# Substitutions in a nanobody against a plastocyanin-like domain

The target, a plastocyanin-like domain-containing protein: MSMRAFSPSNSTKNIVVSAASQRVNVVNRNSPVTVRIVNNGIATVWLNFGDATVTASLSTSLPIGPGVHEVLTLSPGQDGNLYIAAIAAAATGTIYFTPGEGL

The starting nanobody: QVQLQESGGGLVQAGGSLRLSCAGSGRTSDNFADAWFRQAPGKEREFVSSIFLRSGSTVYRDSVKGRFTIARDNAANAVYLQMNSLKPEDTAVYYCAAFEFSRTAKYWGQGTQVTVSS

The predicted pose of the binder on its target:
Amino acid sequence: MSMRAFSPSNSTKNIVVSAASQRVNVVNRNSPVTVRIVNNGIATVWLNFGDATVTASLSTSLPIGPGVHEVLTLSPGQDGNLYIAAIAAAATGTIYFTPGEGL
Amino acid sequence: QVQLQESGGGLVQAGGSLRLSCAGSGRTSDNFADAWFRQAPGKEREFVSSIFLRSGSTVYRDSVKGRFTIARDNAANAVYLQMNSLKPEDTAVYYCAAFEFSRTAKYWGQGTQVTVSS
């Protein structure tokens, strides 16, 4: 278990979340990356992770509650790109993704 | 390859309790979250609860908050859903899901039936 605090390594990306799935390229990197996720909206946001074709769905994706911060380790695709897709039941605020290292 | 097996479903009277279990073989250190979804006949599958393994943070569907509790047993490599104060509208097949960060893999169990009679 790592004892290091989260250290950002790249600029923060975001999605203005709606009822349609949207995605963003978070980072290009050839190894697992830690991503700090901040849901700055008023509603739950469902996330999926993958390549440039990734989509999010209320029936299959992972929720992040309003005002919640999470730090996850994620693997980029074979081309090194990591995309995150987001959707909510209705338009809400913005969810932010900051790539980095550590917790 | 991850194989998930749900257990603990059955028939219970309204107001009763059940504890669902989801055991997984082949899980790797890439597993970062577990979740429960459910699907009633003629309805789309819906989210019930999730837990993030590192932080321990939990999320619940509004209609189950205060009645259901998700918990993870890292030693047993299993996730549980304690369901209290069950209502007929909780009747569904309950699926566990494991989220692994490699290749955005989601792994699903085959489901366990929960039937709540009035």
């Amino acid at each position: 278990m790592s004892m290091r605090a989260f250290s950002p390594s790249n600029s923060t990306k975001n999605i203005v979340v709606s009822a349609a799935s949207q995605r963003v390229n978070v980072v290009n990197r050839n190894s697992p990356v830690t991503v700090r996720i901040v849901n700055n909206g008023i509603a739950t946001v469902w996330l999926n992770f993958g390549d440039a074709t990734v989509t999010a769905s209320l029936s299959t994706s992972l929720p992040i509650g309003p005002g919640v911060h999470e730090v996850l380790t994620l693997s980029p695709g074979q081309d090194g790109n990591l995309y995150i897709a987001a959707i909510a039941a209705a338009a809400t605020g913005t969810i932010y993704f900051t790539p980095g290292e550590g917790l | 390859q991850v194989q998930l097996q749900e257990s603990g479903g059955g028939l219970v009277q309204a107001g009763g309790s059940l504890r669902l279990s989801c055991a997984g073989s082949g899980r790797t250190s890439d597993n970062f979250a577990d979740a429960w979804f459910r699907q009633a006949p003629g309805k789309e599958r819906e989210f019930v609860s999730s837990i993030f393994l590192r932080s321990g943070s939990t999320v619940y569907r509004d209609s189950v908050k205060g009645r259901f509790t998700i918990a993870r047993d890292n030693a047993a490599n299993a996730v549980y859903l304690q369901m209290n104060s069950l209502k007929p509208e909780d009747t569904a097949v309950y699926y566990c899901a494991a989220f692994e960060f490699s290749r955005t893999a989601k792994y699903w169990g085959q489901g366990t039936q929960v039937t709540v009679s009035s």

The site spans target strands bearing Phe49, Leu62, Pro63, Ile64 and the stretch from Glu70 to Leu74, flanked by loop residues such as Ser59, Thr60 and Ser75. Numbering is sequential along each chain, with no antibody scheme. Structures and outcomes are all computed, each effect coming from a comparison of predicted interfaces rather than an experiment.

Each step alters the working design, the best nanobody so far. Substituted residues are always the binder's.

## Step 1: leucine in place of Phe101

Problem: Phe101, in CDR3, rests against target Thr73, Leu74 and Ser75. Can leucine do the same job?

Solution: The variant is predicted to bind worse and is dropped. Leucine reaches only Thr73, probably because its branched side chain covers less surface than a flat ring.

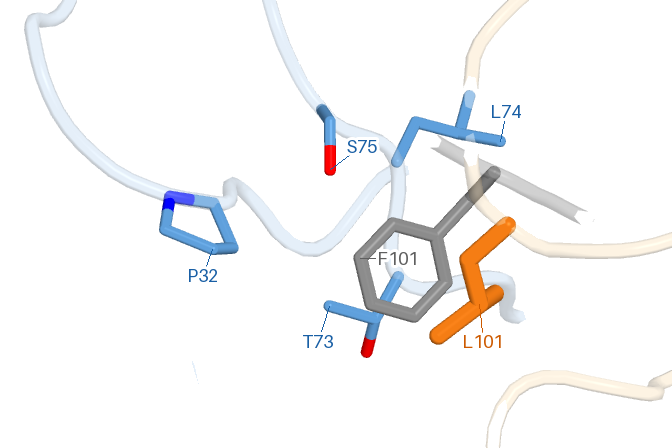
Leucine (orange) in place of Phe101 (gray), with target Thr73, Leu74 and Ser75 (blue). Only one of the repeated predictions is pictured each time, with dashes for its possible hydrogen bonds; a bond that most other predictions lack is treated as absent in the text.

## Step 2: aspartate in place of Ala33, methionine in place of Phe101

Problem: Ala33, in CDR1, touches target Leu62, while Phe101 covers target Thr73 to Ser75. What happens when both change?

Solution: The pair falls far behind in the prediction, with no reliable binding arrangement. A charge against Leu62 could be costly, as could losing the ring, but the two effects cannot be separated.

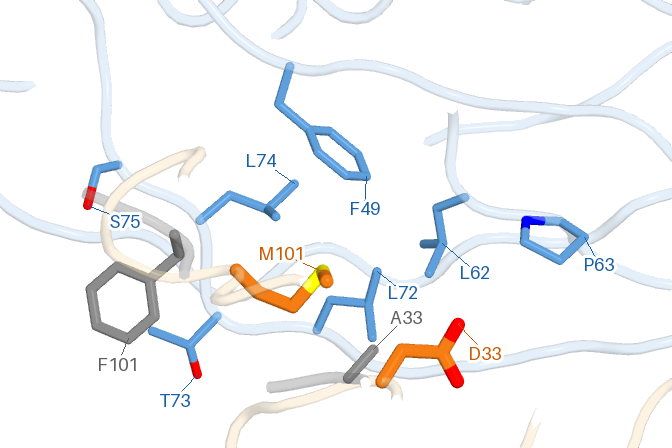
Aspartate at 33 and methionine at 101, with target Leu62 and Leu72 to Ser75.

## Step 3: histidine in place of Phe101

Problem: How does a polar ring fare on Phe101's patch, target Thr73 to Ser75?

Solution: Predicted affinity is about level, so phenylalanine stays. Histidine keeps the Thr73 and Leu74 contacts, and its backbone hydrogen-bonds to Ser75. Set beside leucine, this suggests that a flat ring suits the position.

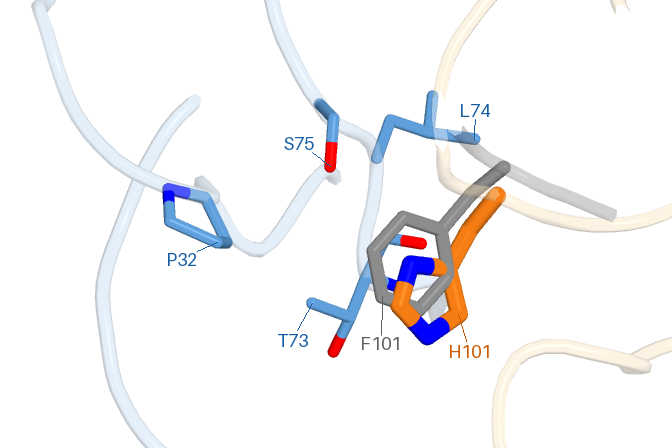
Histidine in place of Phe101, with target Thr73, Leu74 and Ser75.

## Step 4: leucine in place of Ser102

Problem: Ser102, in CDR3, only grazes target Ser75. Does a larger, hydrophobic side chain matter here?

Solution: The modelled interface holds steady, and serine remains. Leucine also just grazes Ser75, apparently finding little to bury itself against.

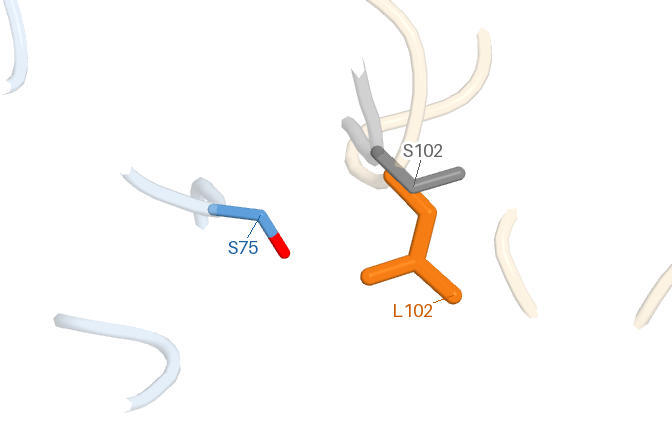
Leucine in place of Ser102, beside target Ser75.

## Step 5: glutamate in place of Ser55, leucine in place of Phe101

Problem: Ser55, in CDR2, hydrogen-bonds to target Glu70, and Phe101 lies on target Thr73 to Ser75. How does this pair fare?

Solution: Predicted affinity decreases sharply, and the nanobody's placement becomes uncertain. Leucine alone costs less, so glutamate probably adds to the loss by repelling the like-charged Glu70.

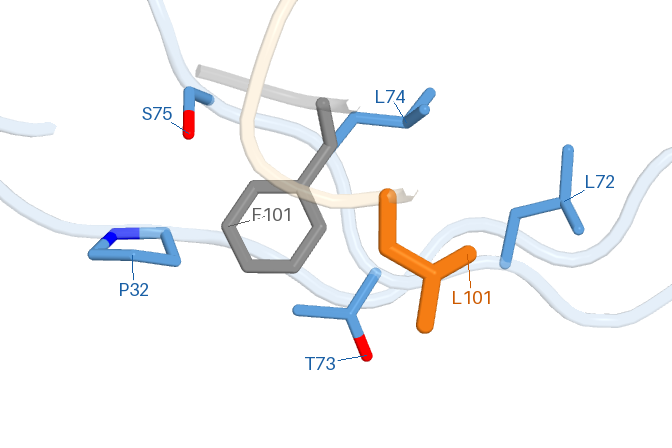
Leucine in place of Phe101, with target Leu72 to Ser75.

## Step 6: isoleucine in place of Phe99

Problem: Phe99, in CDR3, lies against target Ser61 and Leu62. Does this position need a ring?

Solution: The prediction is essentially a tie, so Phe99 stays. Isoleucine retains Leu62, which may be enough. Elsewhere, binder Phe32 leaves target Phe49, Leu62 and Leu72, while binder Phe101 gains target Phe49 and binder Asn31 engages target Thr73.

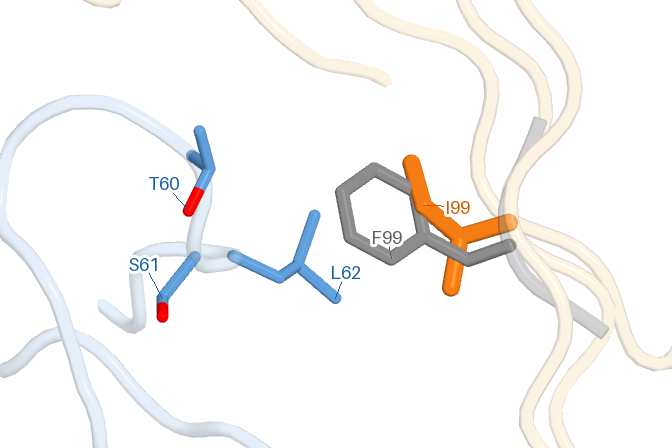
Isoleucine in place of Phe99, with target Thr60, Ser61 and Leu62.

## Step 7: glutamine in place of Ser50, tryptophan in place of Phe52

Problem: In CDR2, Ser50 touches target Pro63, and Phe52 nestles among target Leu62, Ile64, Glu70 and Leu72. What does enlarging both do?

Solution: The modelled interface deteriorates greatly, leaving no dependable pose. Crowding of a snug patch is plausible, though either substitution could be responsible.

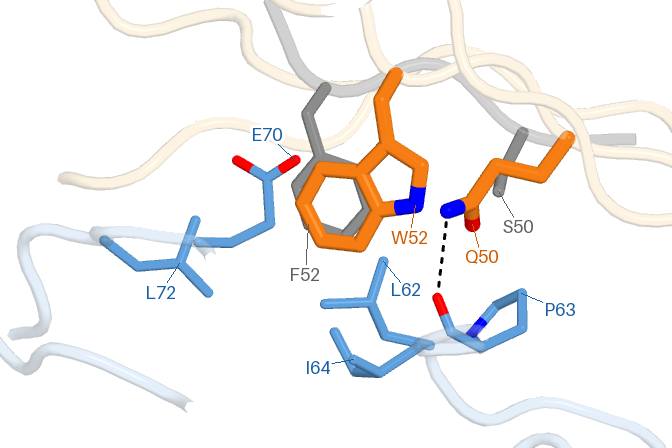
Glutamine at 50 and tryptophan at 52, with target Leu62, Pro63, Ile64, Glu70 and Leu72.

## Step 8: leucine in place of Asp34

Problem: Asp34, in CDR1, makes no lasting contact with the target. Does its identity matter?

Solution: The variant comes out far ahead in the prediction and becomes the working design. Leucine makes no lasting contact either. Binder Asn31, Phe32 and Phe101 rearrange as in step 6, which brought no gain, so the contacts do not explain this result. This position usually faces a nanobody's core, where leucine may support the binding loops better than a buried charge.

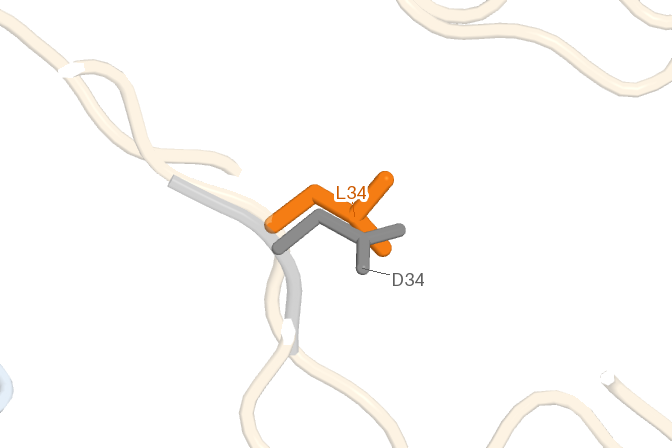
Leucine in place of Asp34, with no target residue near enough to draw.

## Step 9: glutamine in place of Arg103

Problem: Arg103, in CDR3, brushes target Ser75. What does a shorter, neutral side chain bring?

Solution: The design is predicted to bind worse, so arginine stays. Yet glutamine touches target Phe49, Gly50, Ser75 and Pro76, hydrogen-bonding to the backbones of Gly50 and Ser75. These added contacts leave the loss unexplained.

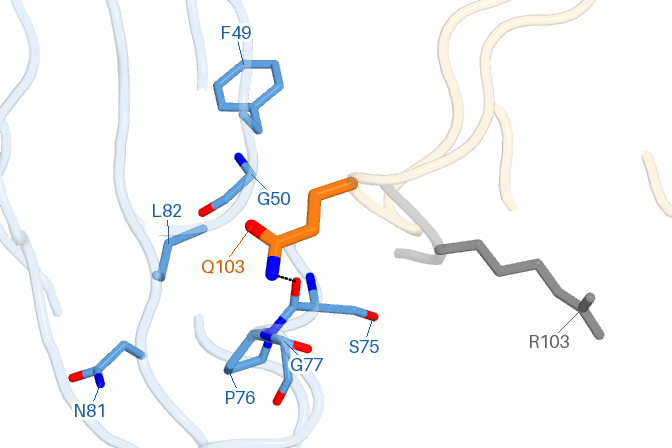
Glutamine in place of Arg103, the old binder overlaid on the new pose, with target Phe49, Gly50, Ser75 and Pro76.

## Step 10: valine in place of Thr104

Problem: Thr104, in CDR3, leans on target Phe49 and hydrogen-bonds to the backbone of target Ser75. What if a methyl replaces its hydroxyl?

Solution: Predicted affinity decreases, and the substitution is set aside. Valine touches both residues but loses the hydrogen bond, a likely cost in this setting.

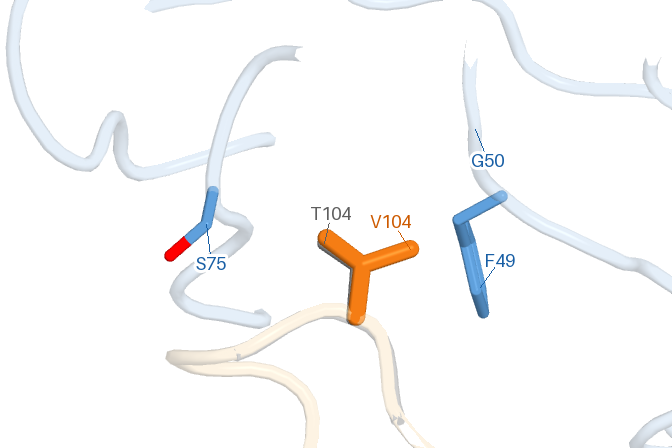
Valine in place of Thr104, with target Phe49, Gly50 and Ser75.

## Step 11: methionine in place of Asn31, tyrosine in place of Phe99

Problem: Asn31, in CDR1, touches target Thr73 and hydrogen-bonds to its backbone; Phe99 covers target Ser61 and Leu62. What follows from changing both?

Solution: The pair lands far behind in the prediction. Tyrosine adds a hydrogen bond to the target's Thr60 backbone, but methionine loses Thr73, and binder Phe101 leaves target Phe49, Leu62 and Leu72. Those losses may outweigh the new bond, though neither substitution is tested alone.

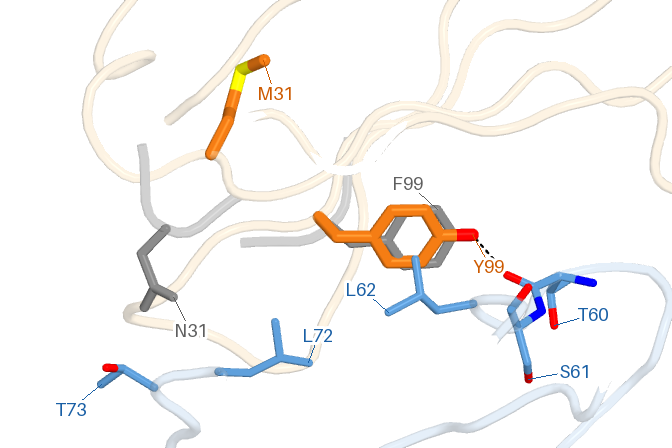
Methionine at 31 and tyrosine at 99, with target Thr60 to Leu62, Leu72 and Thr73.

## Step 12: serine in place of Arg54

Problem: Arg54, in CDR2, lightly touches target Val71, Leu72, Thr73 and Leu103. What does shortening it do?

Solution: The design is predicted to bind much worse, so Arg54 stays. Serine makes no stable contact, binder Asn31 loses target Thr73, and binder Phe32 replaces Phe101 on target Phe49. Arginine's reach, or its positive charge near target Glu70, may steady the arrangement.

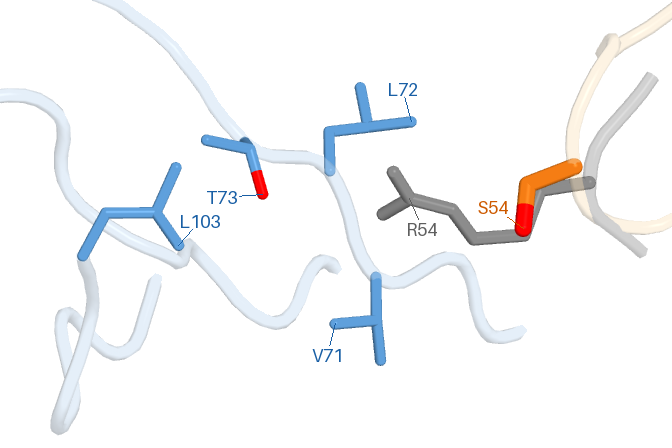
Serine in place of Arg54, with target Val71, Leu72, Thr73 and Leu103.

## Step 13: valine in place of Thr104, glutamine in place of Lys106

Problem: In CDR3, Thr104 touches target Phe49 and hydrogen-bonds to the target backbone at Ser75; Lys106 does so at Thr60. How do these substitutions combine?

Solution: The modelled interface improves, and both enter the working design. Valine rests on Phe49 and Ser75, while glutamine keeps the Thr60 bond. Since valine alone falls behind, glutamine makes the difference, at least alongside valine. It may offer the same bond without the cost of partly burying a charge.

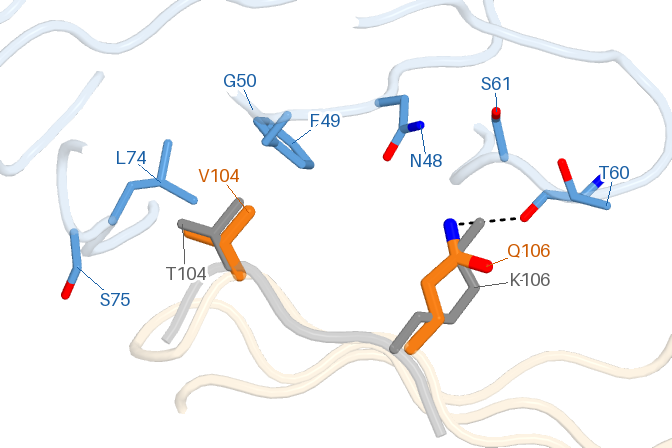
Valine at 104 and glutamine at 106, with target Phe49, Thr60 and Ser75.

## Step 14: threonine in place of Ser57

Problem: Ser57, in CDR2, hydrogen-bonds to target Glu70. Does an extra methyl group count?

Solution: Predicted affinity hardly moves, so serine stays. Threonine keeps the bond and adds a contact with target Val68, apparently of little value.

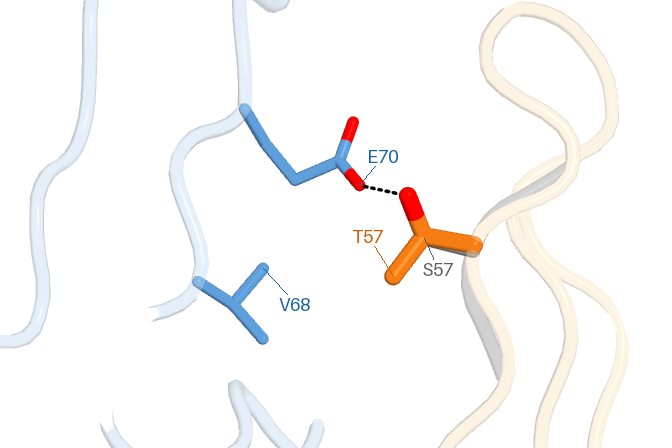
Threonine in place of Ser57, with target Val68 and Glu70.

## Step 15: asparagine in place of Asp30

Problem: Asp30, in CDR1, has no consistent partner on the target. What does removing its charge do?

Solution: The two designs are predicted to bind about equally, and aspartate remains. Asparagine finds no partner either; unlike position 34, this one probably faces solvent.

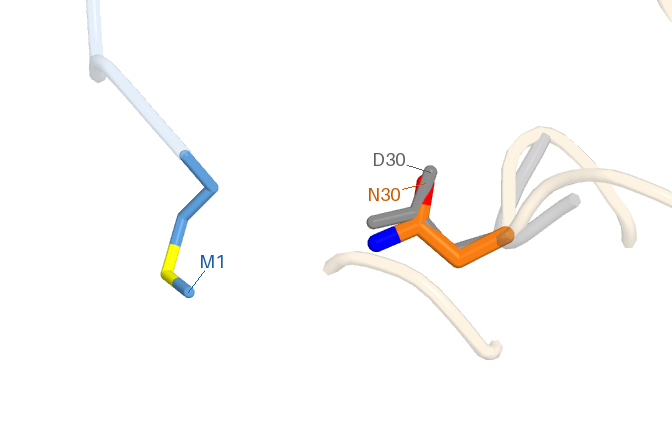
Asparagine in place of Asp30, with target Met1.

## Step 16: valine in place of Ser57

Problem: Valine cannot make Ser57's hydrogen bond to target Glu70. What is the effect?

Solution: The prediction stays about even, and serine is kept. Valine touches target Val68 instead. The bond seems dispensable, perhaps because binder Ser55 also serves Glu70.

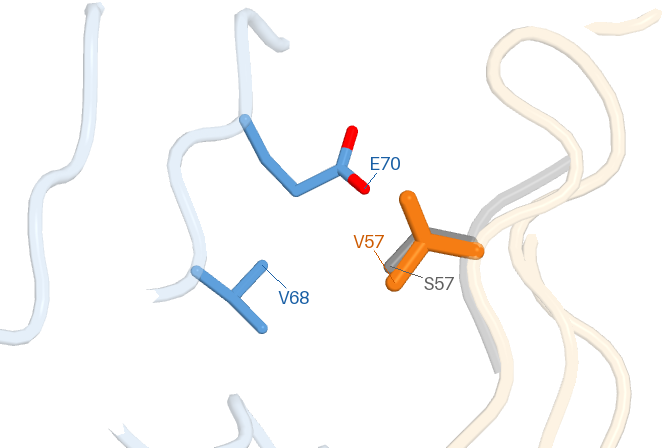
Valine in place of Ser57, with target Val68 and Glu70.

## The resulting design

The best design carries Leu34, Val104 and Gln106. It comes out far ahead of the start in the prediction, with a confidently modelled interface.

Its sequence: QVQLQESGGGLVQAGGSLRLSCAGSGRTSDNFALAWFRQAPGKEREFVSSIFLRSGSTVYRDSVKGRFTIARDNAANAVYLQMNSLKPEDTAVYYCAAFEFSRVAQYWGQGTQVTVSS

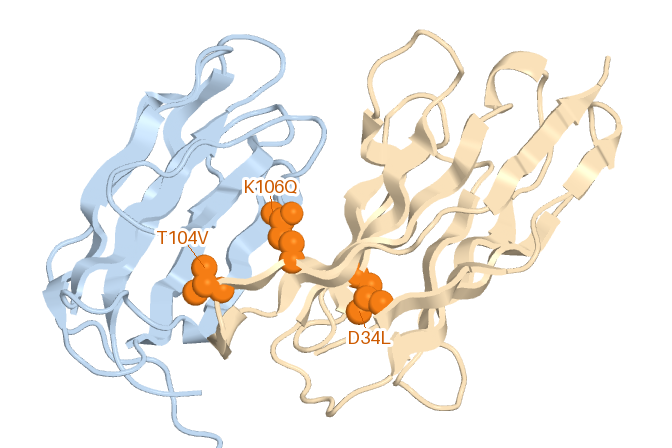
The final complex, target pale blue and binder pale orange, with substituted side chains as orange spheres.

## What this target wants

The predictions favor hydrophobic cover for the target's Phe49, Leu62, Ile64, Leu72 and Leu74, supplied by binder Phe52, Phe99 and Phe101. Position 101 appears to prefer a ring, while 99 accepts isoleucine. Framework Phe37, Phe47 and Trp108 extend the cover to target Ser59, Thr60 and Pro63.

Around that patch, the favored design places neutral polar groups: Asn31 at the target's Thr73 backbone, Ser55 at target Glu70, and Gln106 at the target's Thr60 backbone. The predictions also favor arginine at 54 and 103, and hydrophobic leucine at 34, behind the interface. Binder positions 30, 57 and 102 tolerate the changes tried.

They argue against shortening Arg54, using leucine at 101, or introducing Val104 without Gln106. Less certainly, because the evidence comes from paired substitutions, they disfavor acids facing target Leu62 or Glu70, and added bulk at binder positions 50 and 52.